A tryptophan, set in a loop near a pair of helix-borne tyrosines, marks this site on a nuclear transport factor 2 family protein from Thalassotalea. The binder is a 124-residue nanobody.

Target sequence: MNNYKQYIYALLMLLTSYSLYANDELNNVLDSYHQAAAAADFKQYFALLADEGVFLGTDASERWSKKEFAQYVKPYFNQGKGWKYVSTERNFSPIAGTNLVFFDELLHNDHYGQCRGSGVLRLKNNQWQILQYNLSVMVPNEVSSEVVSVIRNVEKAN

Starting nanobody: QVQLQESGGGLVQAGGSLRLSCTVSGRSVDMLIIGWFRQAAGKGREFVAAMSGRSGRAYHTDSVKGRFTISKDSAKNTMYLQMNSLKPEDTAVYYCAHVFSMLGARDPEEYDNWGQGTQVTVSS

Modelled complex:
Amino acid sequence: MNNYKQYIYALLMLLTSYSLYANDELNNVLDSYHQAAAAADFKQYFALLADEGVFLGTDASERWSKKEFAQYVKPYFNQGKGWKYVSTERNFSPIAGTNLVFFDELLHNDHYGQCRGSGVLRLKNNQWQILQYNLSVMVPNEVSSEVVSVIRNVEKAN
Amino acid sequence: QVQLQESGGGLVQAGGSLRLSCTVSGRSVDMLIIGWFRQAAGKGREFVAAMSGRSGRAYHTDSVKGRFTISKDSAKNTMYLQMNSLKPEDTAVYYCAHVFSMLGARDPEEYDNWGQGTQVTVSS
């Protein structure tokens, strides 16, 4: 066996260490985002959104620019009323040759149950920020027909 | 700071009607989700109805469905609760408040900026 195997193992260890550091920083962004929301920390929460960022709420009418979302959220955070989502599973998908990572995570909320958060992170000026966060309530397949029936009844009444 | 004020309560005979108003200052009613709750003597606050001012969609608890209607008037910055076919068990203090999301609309702990309440008394 020659020295090339040793260089290959060293390169693999370097690549895995780099990947662990990158995931740590991305995890810190999303963890800080949820922690800021739970603490009703307005300044920190919106610092993690890019200026052109978009929040997609659970209702079809809820497409918020950063500015619109900040205006909407401010009276709730000013009263200490945030929201708490705990991530139970998280995946990052870097887009090769770009400064973009898309992500998805499963979330638990004590009031709303299982949710999914997904979206896009961007690196700019040595800072990762959220370009899009999409929040959805999860509907198990085996009850989907019952949920659709409830939704249709609400839509008829409105 | 968002402020909400209820009005329109009073004494009414069973089978009668009342319209409650929730007047909003500090923000457009079109940007709020407003819920109505009621509290009978010795009881906790019970969800009645909520409306998203943005979408115009409403949800009513089963016991008032078909009798109560929530609506808005954006020009007056006011959300209304039209109460028809009133029953003695509808007797309560009625409160309005706003909430961040319709997902939390049934839970009084999710609401903020409660009004002072308006008494509705339904006599038999």
């Amino acid at each position: 066996m020659n020295n090339y195997k040793q260089y290959i193992y060293a390169l693999l260890m370097l690549l895995t260490s780099y990947s662990l550091y990158a995931n740590d920083e991305l995890n810190n962004v999303l963890d800080s985002y949820h922690q800021a929301a739970a603490a009703a920390d307005f300044k920190q929460y919106f610092a993690l959104l890019a200026d052109e960022g978009v929040f997609l709420g659970t209702d079809a009418s809820e497409r918020w620019s950063k500015k619109e979302f900040a205006q909407y959220v401010k009276p709730y955070f000013n009263q200490g009323k945030g929201w708490k989502y705990v991530s139970t599973e998280r995946n990052f998908s870097p887009i090769a040759g770009t400064n973009l990572v898309f992500f998805d995570e499963l979330l638990h909320n004590d009031h709303y149950g299982q949710c999914r958060g997904s979206g896009v992170l961007r690196l700019k000026n040595n800072q990762w920020q959220i370009l899009q966060y999409n929040l959805s309530v999860m509907v198990p397949n085996e009850v989907s027909s019952e949920v659709v029936s409830v939704i249709r009844n609400v839509e008829k009444a409105n | 700071q968002v402020q909400l004020q209820e009005s329109g309560g009073g004494l009414v005979q069973a089978g009668g009607s009342l319209r409650l108003s929730c007047t909003v200052s500090g923000r457009s009613v079109d940007m709020l989700i407003i819920g109505w709750f009621r509290q009978a003597a010795g009881k906790g606050r019970e969800f009645v109805a909520a409306m998203s001012g943005r979408s115009g969609r409403a949800y009513h608890t089963d016991s008032v469905k078909g009798r109560f209607t929530i609506s808005k008037d954006s020009a007056k910055n006011t959300m209304y609760l039209q109460m028809n076919s009133l029953k003695p068990e509808d007797t309560a203090v009625y409160y309005c408040a706003h909430v961040f999301s319709m997902l939390g609309a049934r839970d009084p702990e999710e609401y903020d900026n409660w009004g002072q309440g308006t008494q509705v008394t339904v006599s038999s």

Every structure here is modelled, and every outcome is a prediction drawn from those models, not a measurement. Numbering runs sequentially along each chain and follows no antibody scheme. Each candidate is made from the baseline, the best design so far, and replaces it only by scoring above it.

## Candidate 1: position 100

The starting nanobody cannot be placed reliably on the target, so its contacts are unknown. What follows from mutating phenylalanine 100 to isoleucine in its CDR3 loop?

Prediction: The candidate scores above the start and becomes the baseline. Ile100 nestles against target Tyr72, Val73, Tyr76 and Trp83, and its backbone hydrogen-bonds to Tyr72. A smaller, branched side chain probably fits this aromatic cluster more easily.

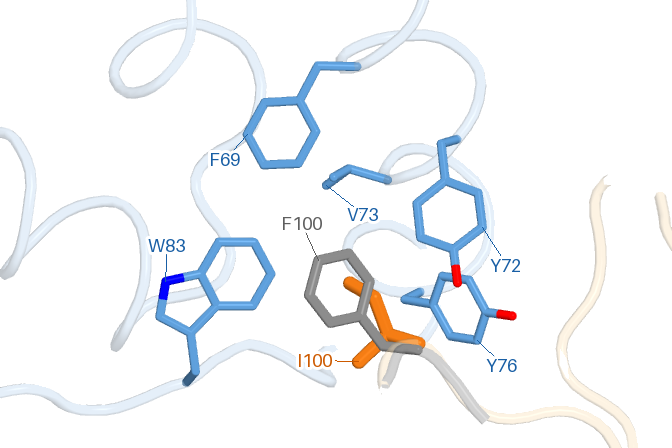
Phenylalanine 100 (gray) to isoleucine (orange), with target residues in blue, including Tyr72, Tyr76 and Trp83. Each close-up shows one of several predicted models, with close polar atoms joined by dashes; the text counts only contacts that most of the models share.

## Candidate 2: position 27

In CDR1, Arg27 hydrogen-bonds to the backbone of target Gln71 and Tyr72 and leans on Pro75. How does arginine 27 to serine fare?

Prediction: It is expected to reduce affinity. No dependable binding arrangement emerges, perhaps because serine is too short to reach the helix.

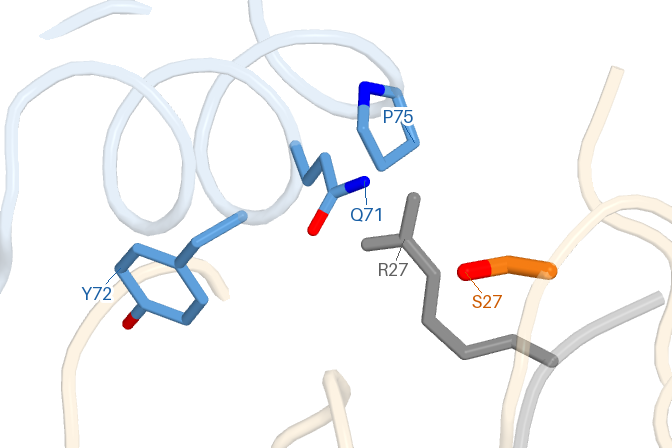
Arginine 27 to serine, beside target Gln71, Tyr72 and Pro75.

## Candidate 3: position 112

Asp112 in CDR3 lies against target Lys81 and forms a salt bridge with it. What does aspartate 112 to tyrosine do?

Prediction: The mutation is predicted to be advantageous and is kept. The tyrosine contacts target Tyr76, Gln79 and Lys81 and hydrogen-bonds to the Lys81 backbone. Binder Asp107, Glu110 and Asn113 gain hydrogen bonds to target His111, Tyr112 and Gln79, respectively, while binder Val99 loses its backbone bond to target Tyr76. The broader contact seems to outweigh the salt bridge.

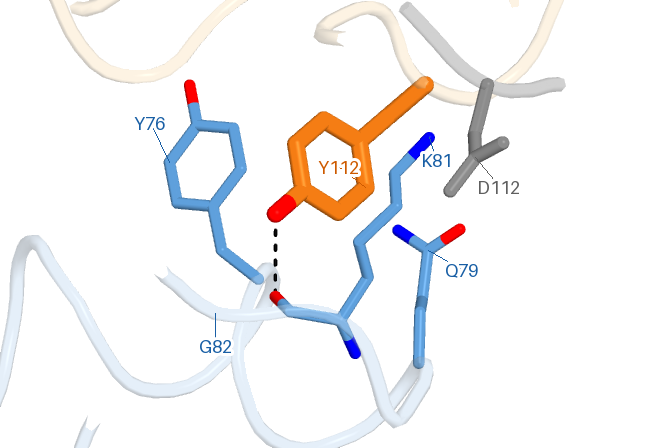
Aspartate 112 to tyrosine, with target Tyr76, Gln79 and Lys81.

## Candidate 4: position 100

Binder Ile100 sits among target Tyr72, Val73, Tyr76 and Trp83. On this baseline, what comes of reverting isoleucine 100 to phenylalanine?

Prediction: The candidate scores far below the baseline. Yet the ring keeps those contacts and adds target Phe69, and binder Val99 regains its bond. The contacts do not explain the drop, though crowding is possible.

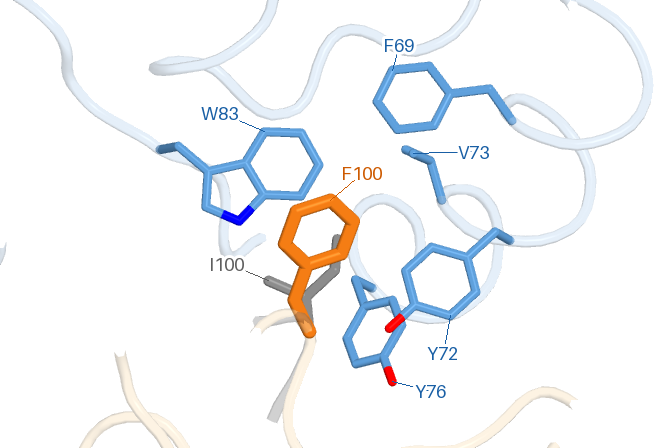
Isoleucine 100 to phenylalanine, among target Phe69, Tyr72, Tyr76 and Trp83.

## Candidate 5: position 112

Binder Tyr112 spans target Tyr76, Gln79 and Lys81. What is the effect of tyrosine 112 to alanine?

Prediction: This is expected to be a much weaker binder. Its placement becomes uncertain, plausibly because a methyl group replaces neither the ring's surface nor its hydrogen bond.

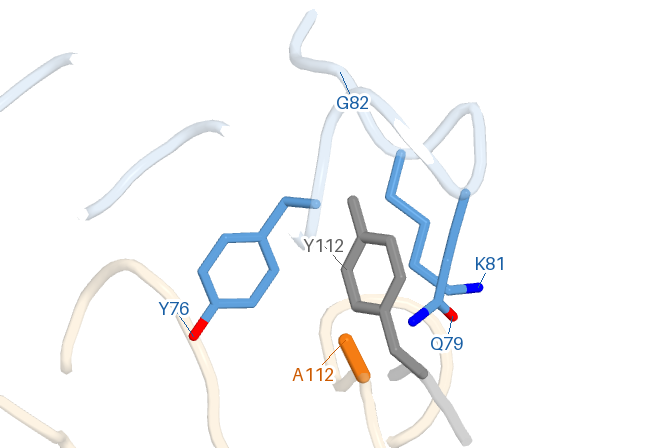
Tyrosine 112 to alanine, near target Tyr76, Gln79 and Lys81.

## Candidate 6: position 33

Ile33 in CDR1 only grazes target Tyr72. Does isoleucine 33 to leucine matter?

Prediction: It is predicted to be severely damaging, leaving no reliable model of the complex. So faint a contact cannot account for that; isoleucine may instead support the nanobody's own loops.

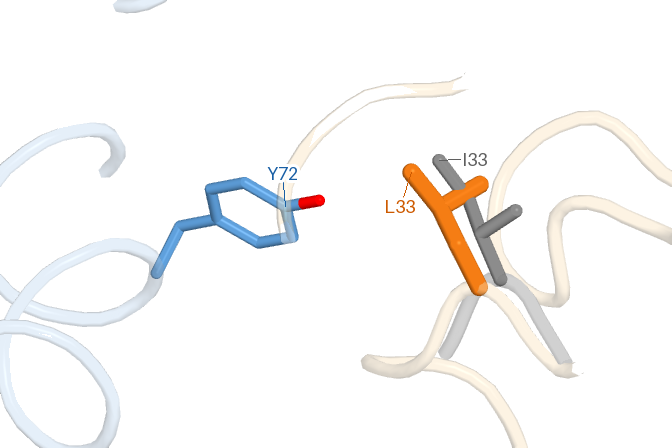
Isoleucine 33 to leucine, near target Tyr72.

## Candidate 7: position 59

Tyr59 in CDR2 brushes target Val154. What about tyrosine 59 to leucine?

Prediction: The candidate scores below the baseline. Leucine finds no lasting contact, binder Arg57 leaves target Asn158, and binder Glu109 loses its backbone bond to target Lys81. The ring may help position other residues.

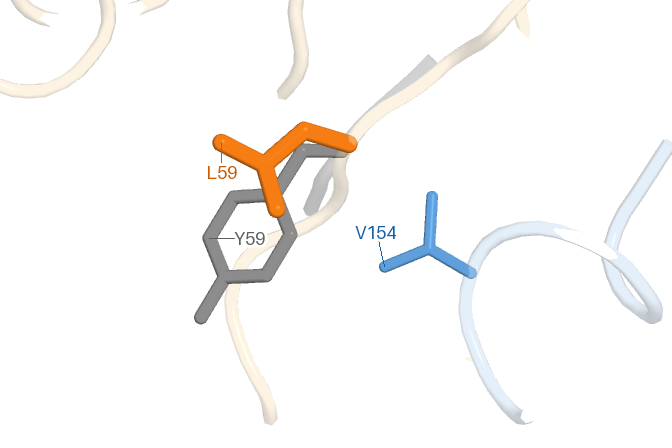
Tyrosine 59 to leucine, near target Val154.

## Candidate 8: position 27

Binder Arg27 still meets target Pro75 and the backbone of Gln71 and Tyr72. With binder Tyr112 now present, how does arginine 27 to serine turn out?

Prediction: It is expected to reduce affinity sharply. Again the nanobody has no convincing placement, suggesting that the added CDR3 contacts cannot replace arginine's hold on the helix.

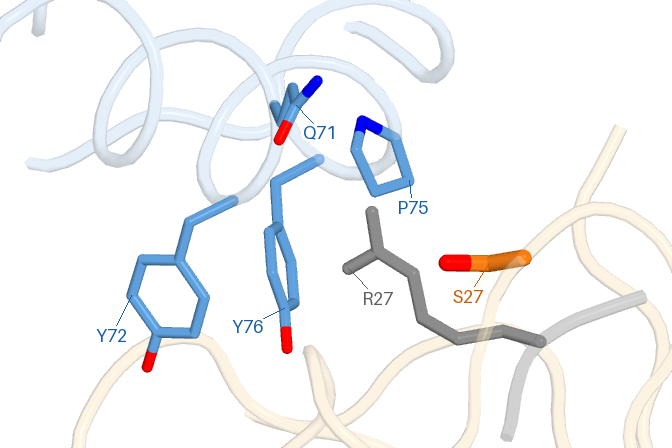
Arginine 27 to serine, with target Gln71, Tyr72, Pro75 and Tyr76.

## Candidate 9: position 111

Tyr111 in CDR3 hydrogen-bonds to target Lys81 through its own backbone. What happens on mutating tyrosine 111 to glutamine?

Prediction: A much weaker binder is expected, and its position on the target is unresolved. Glutamine has the same backbone, so the ring may matter for shaping CDR3.

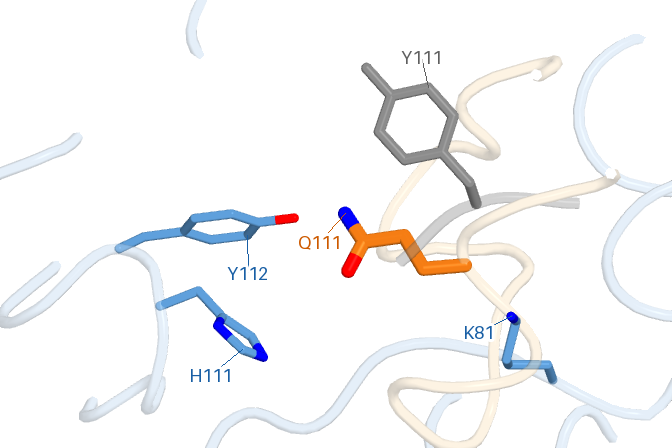
Tyrosine 111 to glutamine, overlaid on the baseline's pose, with target Lys81, His111 and Tyr112.

## Candidate 10: position 107

Asp107 in CDR3 touches target His111 and hydrogen-bonds to it. How does aspartate 107 to valine compare?

Prediction: It is expected to enhance affinity greatly and joins the baseline. Valine rests on His111 without the hydrogen bond, binder Glu110 settles against target Tyr112, and binder Arg57 loses contact with target Asn158. A nonpolar group probably costs less to bury here than a carboxylate.

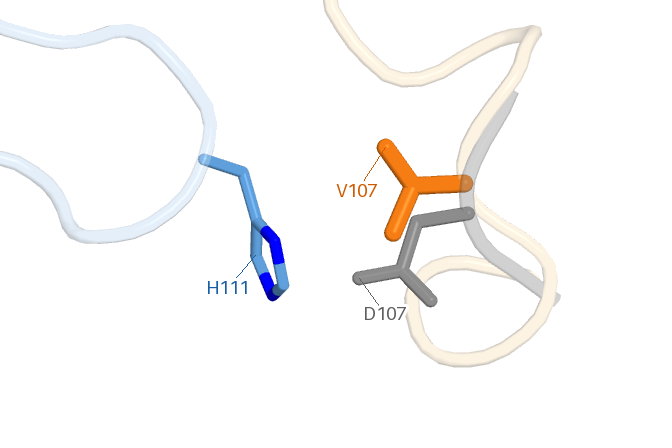
Aspartate 107 to valine, beside target His111.

## Candidate 11: position 112

Binder Tyr112 contacts target Tyr76, Gln79 and Lys81, bonding to the lysine's backbone. What does tyrosine 112 to tryptophan bring?

Prediction: The candidate scores far below the baseline. Tryptophan loses that bond and the Tyr76 contact, and binder Tyr111 also loses its bond to Lys81. The larger ring may displace this stretch of loop.

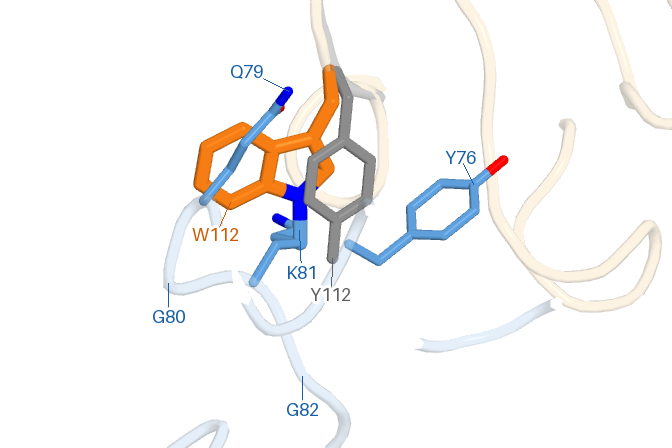
Tyrosine 112 to tryptophan, with target Tyr76, Gln79 and Lys81.

## Candidate 12: position 103

Leu103 in CDR3 tucks against target Thr58, Tyr112 and Val137. What results from leucine 103 to phenylalanine?

Prediction: The mutation is predicted to be highly damaging. Phenylalanine keeps the other contacts but loses Thr58, and binder Glu110 no longer rests against target Tyr112. A rigid, flat ring seems a poor match for this patch.

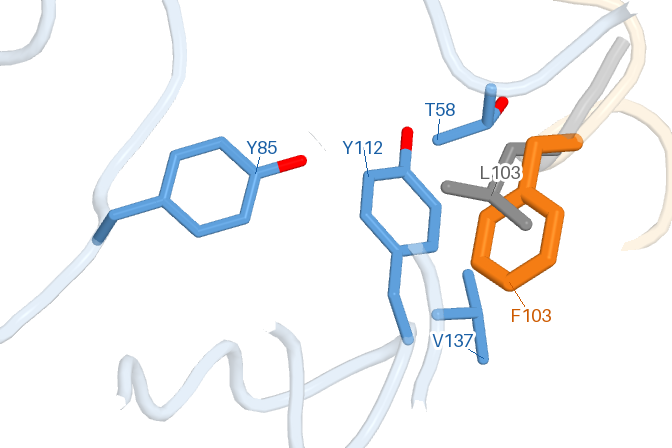
Leucine 103 to phenylalanine, among target Thr58, Tyr85, Tyr112 and Val137.

## Candidate 13: position 113

Asn113 in CDR3 hydrogen-bonds to target Gln79. Where does asparagine 113 to histidine lead?

Prediction: A weaker binder is expected. Histidine makes no persistent target contact, probably because its ring cannot reproduce the amide's bonding geometry.

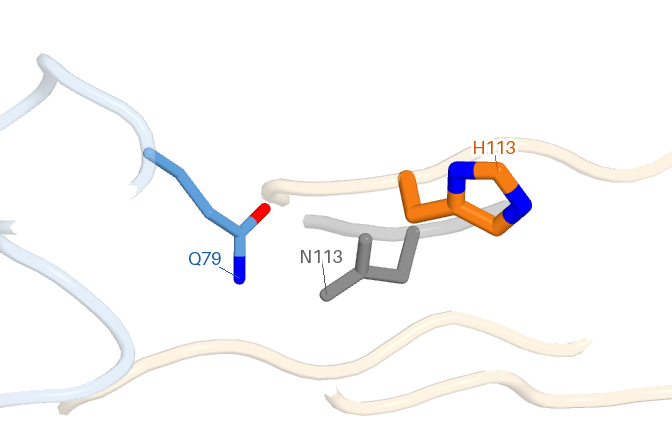
Asparagine 113 to histidine, near target Gln79.

## Candidate 14: position 100

Binder Ile100 now touches target Tyr72, Tyr76 and Trp83. How does isoleucine 100 to valine perform?

Prediction: It scores below the baseline, although valine keeps the same partners and the backbone bond to Tyr72. Valine may underfill a space that phenylalanine overfills.

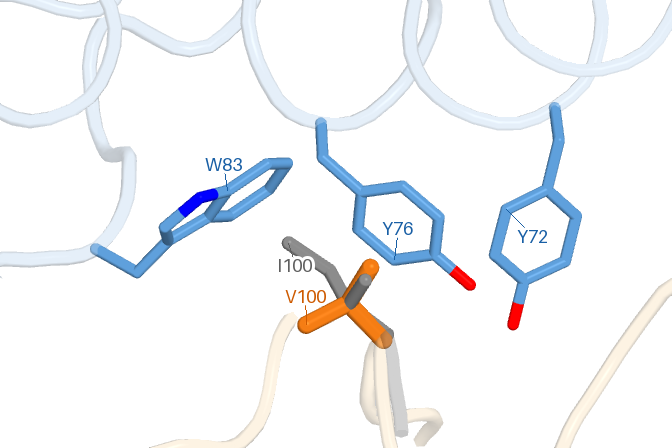
Isoleucine 100 to valine, among target Tyr72, Tyr76 and Trp83.

## Candidate 15: position 112

Binder Tyr112 lies along target Tyr76, Gln79 and Lys81. What changes with tyrosine 112 to isoleucine?

Prediction: The mutation is expected to reduce affinity. Isoleucine touches the same residues, but binder positions 111 and 112 both lose their hydrogen bonds to Lys81. New links, from binder Arg57 to target Asp59 and binder Val99 to target Tyr76, apparently cannot compensate.

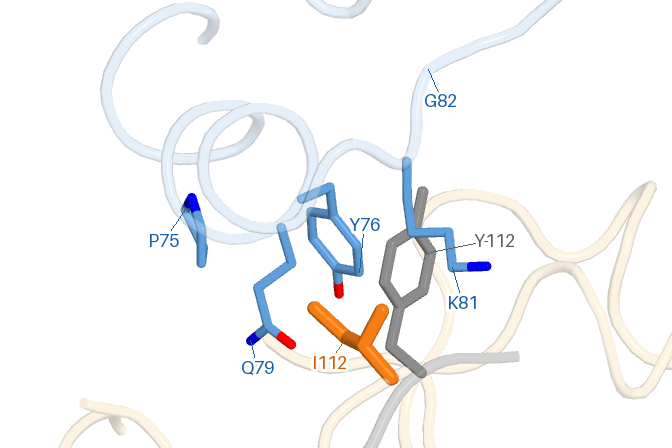
Tyrosine 112 to isoleucine, with target Tyr76, Gln79 and Lys81.

## Candidate 16: position 104

Gly104 in CDR3 makes only glancing contact with target Tyr112. What follows from glycine 104 to isoleucine?

Prediction: The candidate scores far below the baseline. Isoleucine reaches target His111 and Tyr112, but binder Glu110 loses its contacts with both. The added bulk may push the glutamate aside or strain a turn that needs glycine.

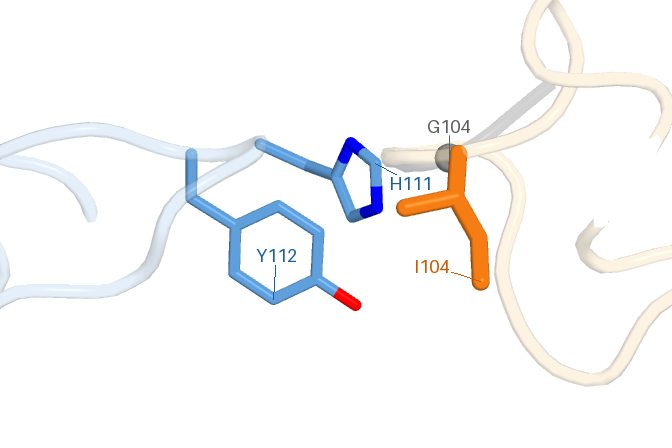
Glycine 104 to isoleucine, beside target His111 and Tyr112.

## The resulting design

Candidate 10 is the best overall, scoring far above the start with a confidently modelled interface. It carries phenylalanine 100 to isoleucine, aspartate 107 to valine and aspartate 112 to tyrosine.

Final nanobody: QVQLQESGGGLVQAGGSLRLSCTVSGRSVDMLIIGWFRQAAGKGREFVAAMSGRSGRAYHTDSVKGRFTISKDSAKNTMYLQMNSLKPEDTAVYYCAHVISMLGARVPEEYYNWGQGTQVTVSS

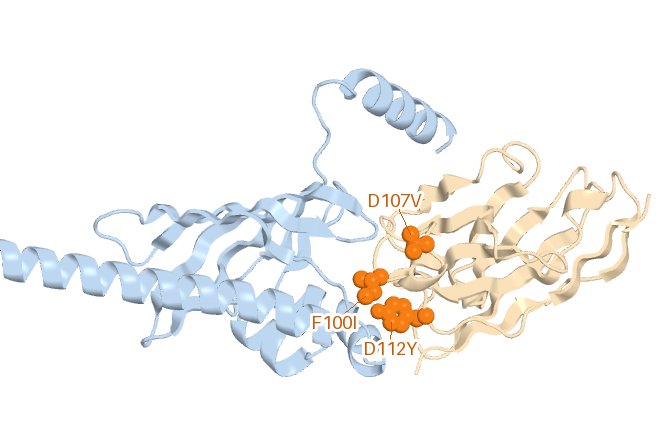
The whole complex, with the target pale blue, the binder pale orange and the mutated side chains as orange spheres.

## What the predictions favor

The predictions favor an interface carried by CDR3, with closely sized nonpolar side chains: isoleucine at 100 against target Tyr72, Tyr76 and Trp83, leucine at 103 against target Thr58, Tyr112 and Val137, and valine at 107 against target His111.

Around these, they favor hydrogen bonds from binder Tyr112 to the target's Lys81 backbone, from binder Asn113 to target Gln79, and from binder Arg27 to the target helix. Binder Ile33, Tyr59, Gly104 and Tyr111 are also worth keeping, despite little direct side-chain contact.

They argue against added bulk at binder positions 100, 103, 104 and 112, and against shorter side chains at 27, 100 and 112. An extra contact is no guarantee of higher predicted affinity on this target, where fit appears to count for more.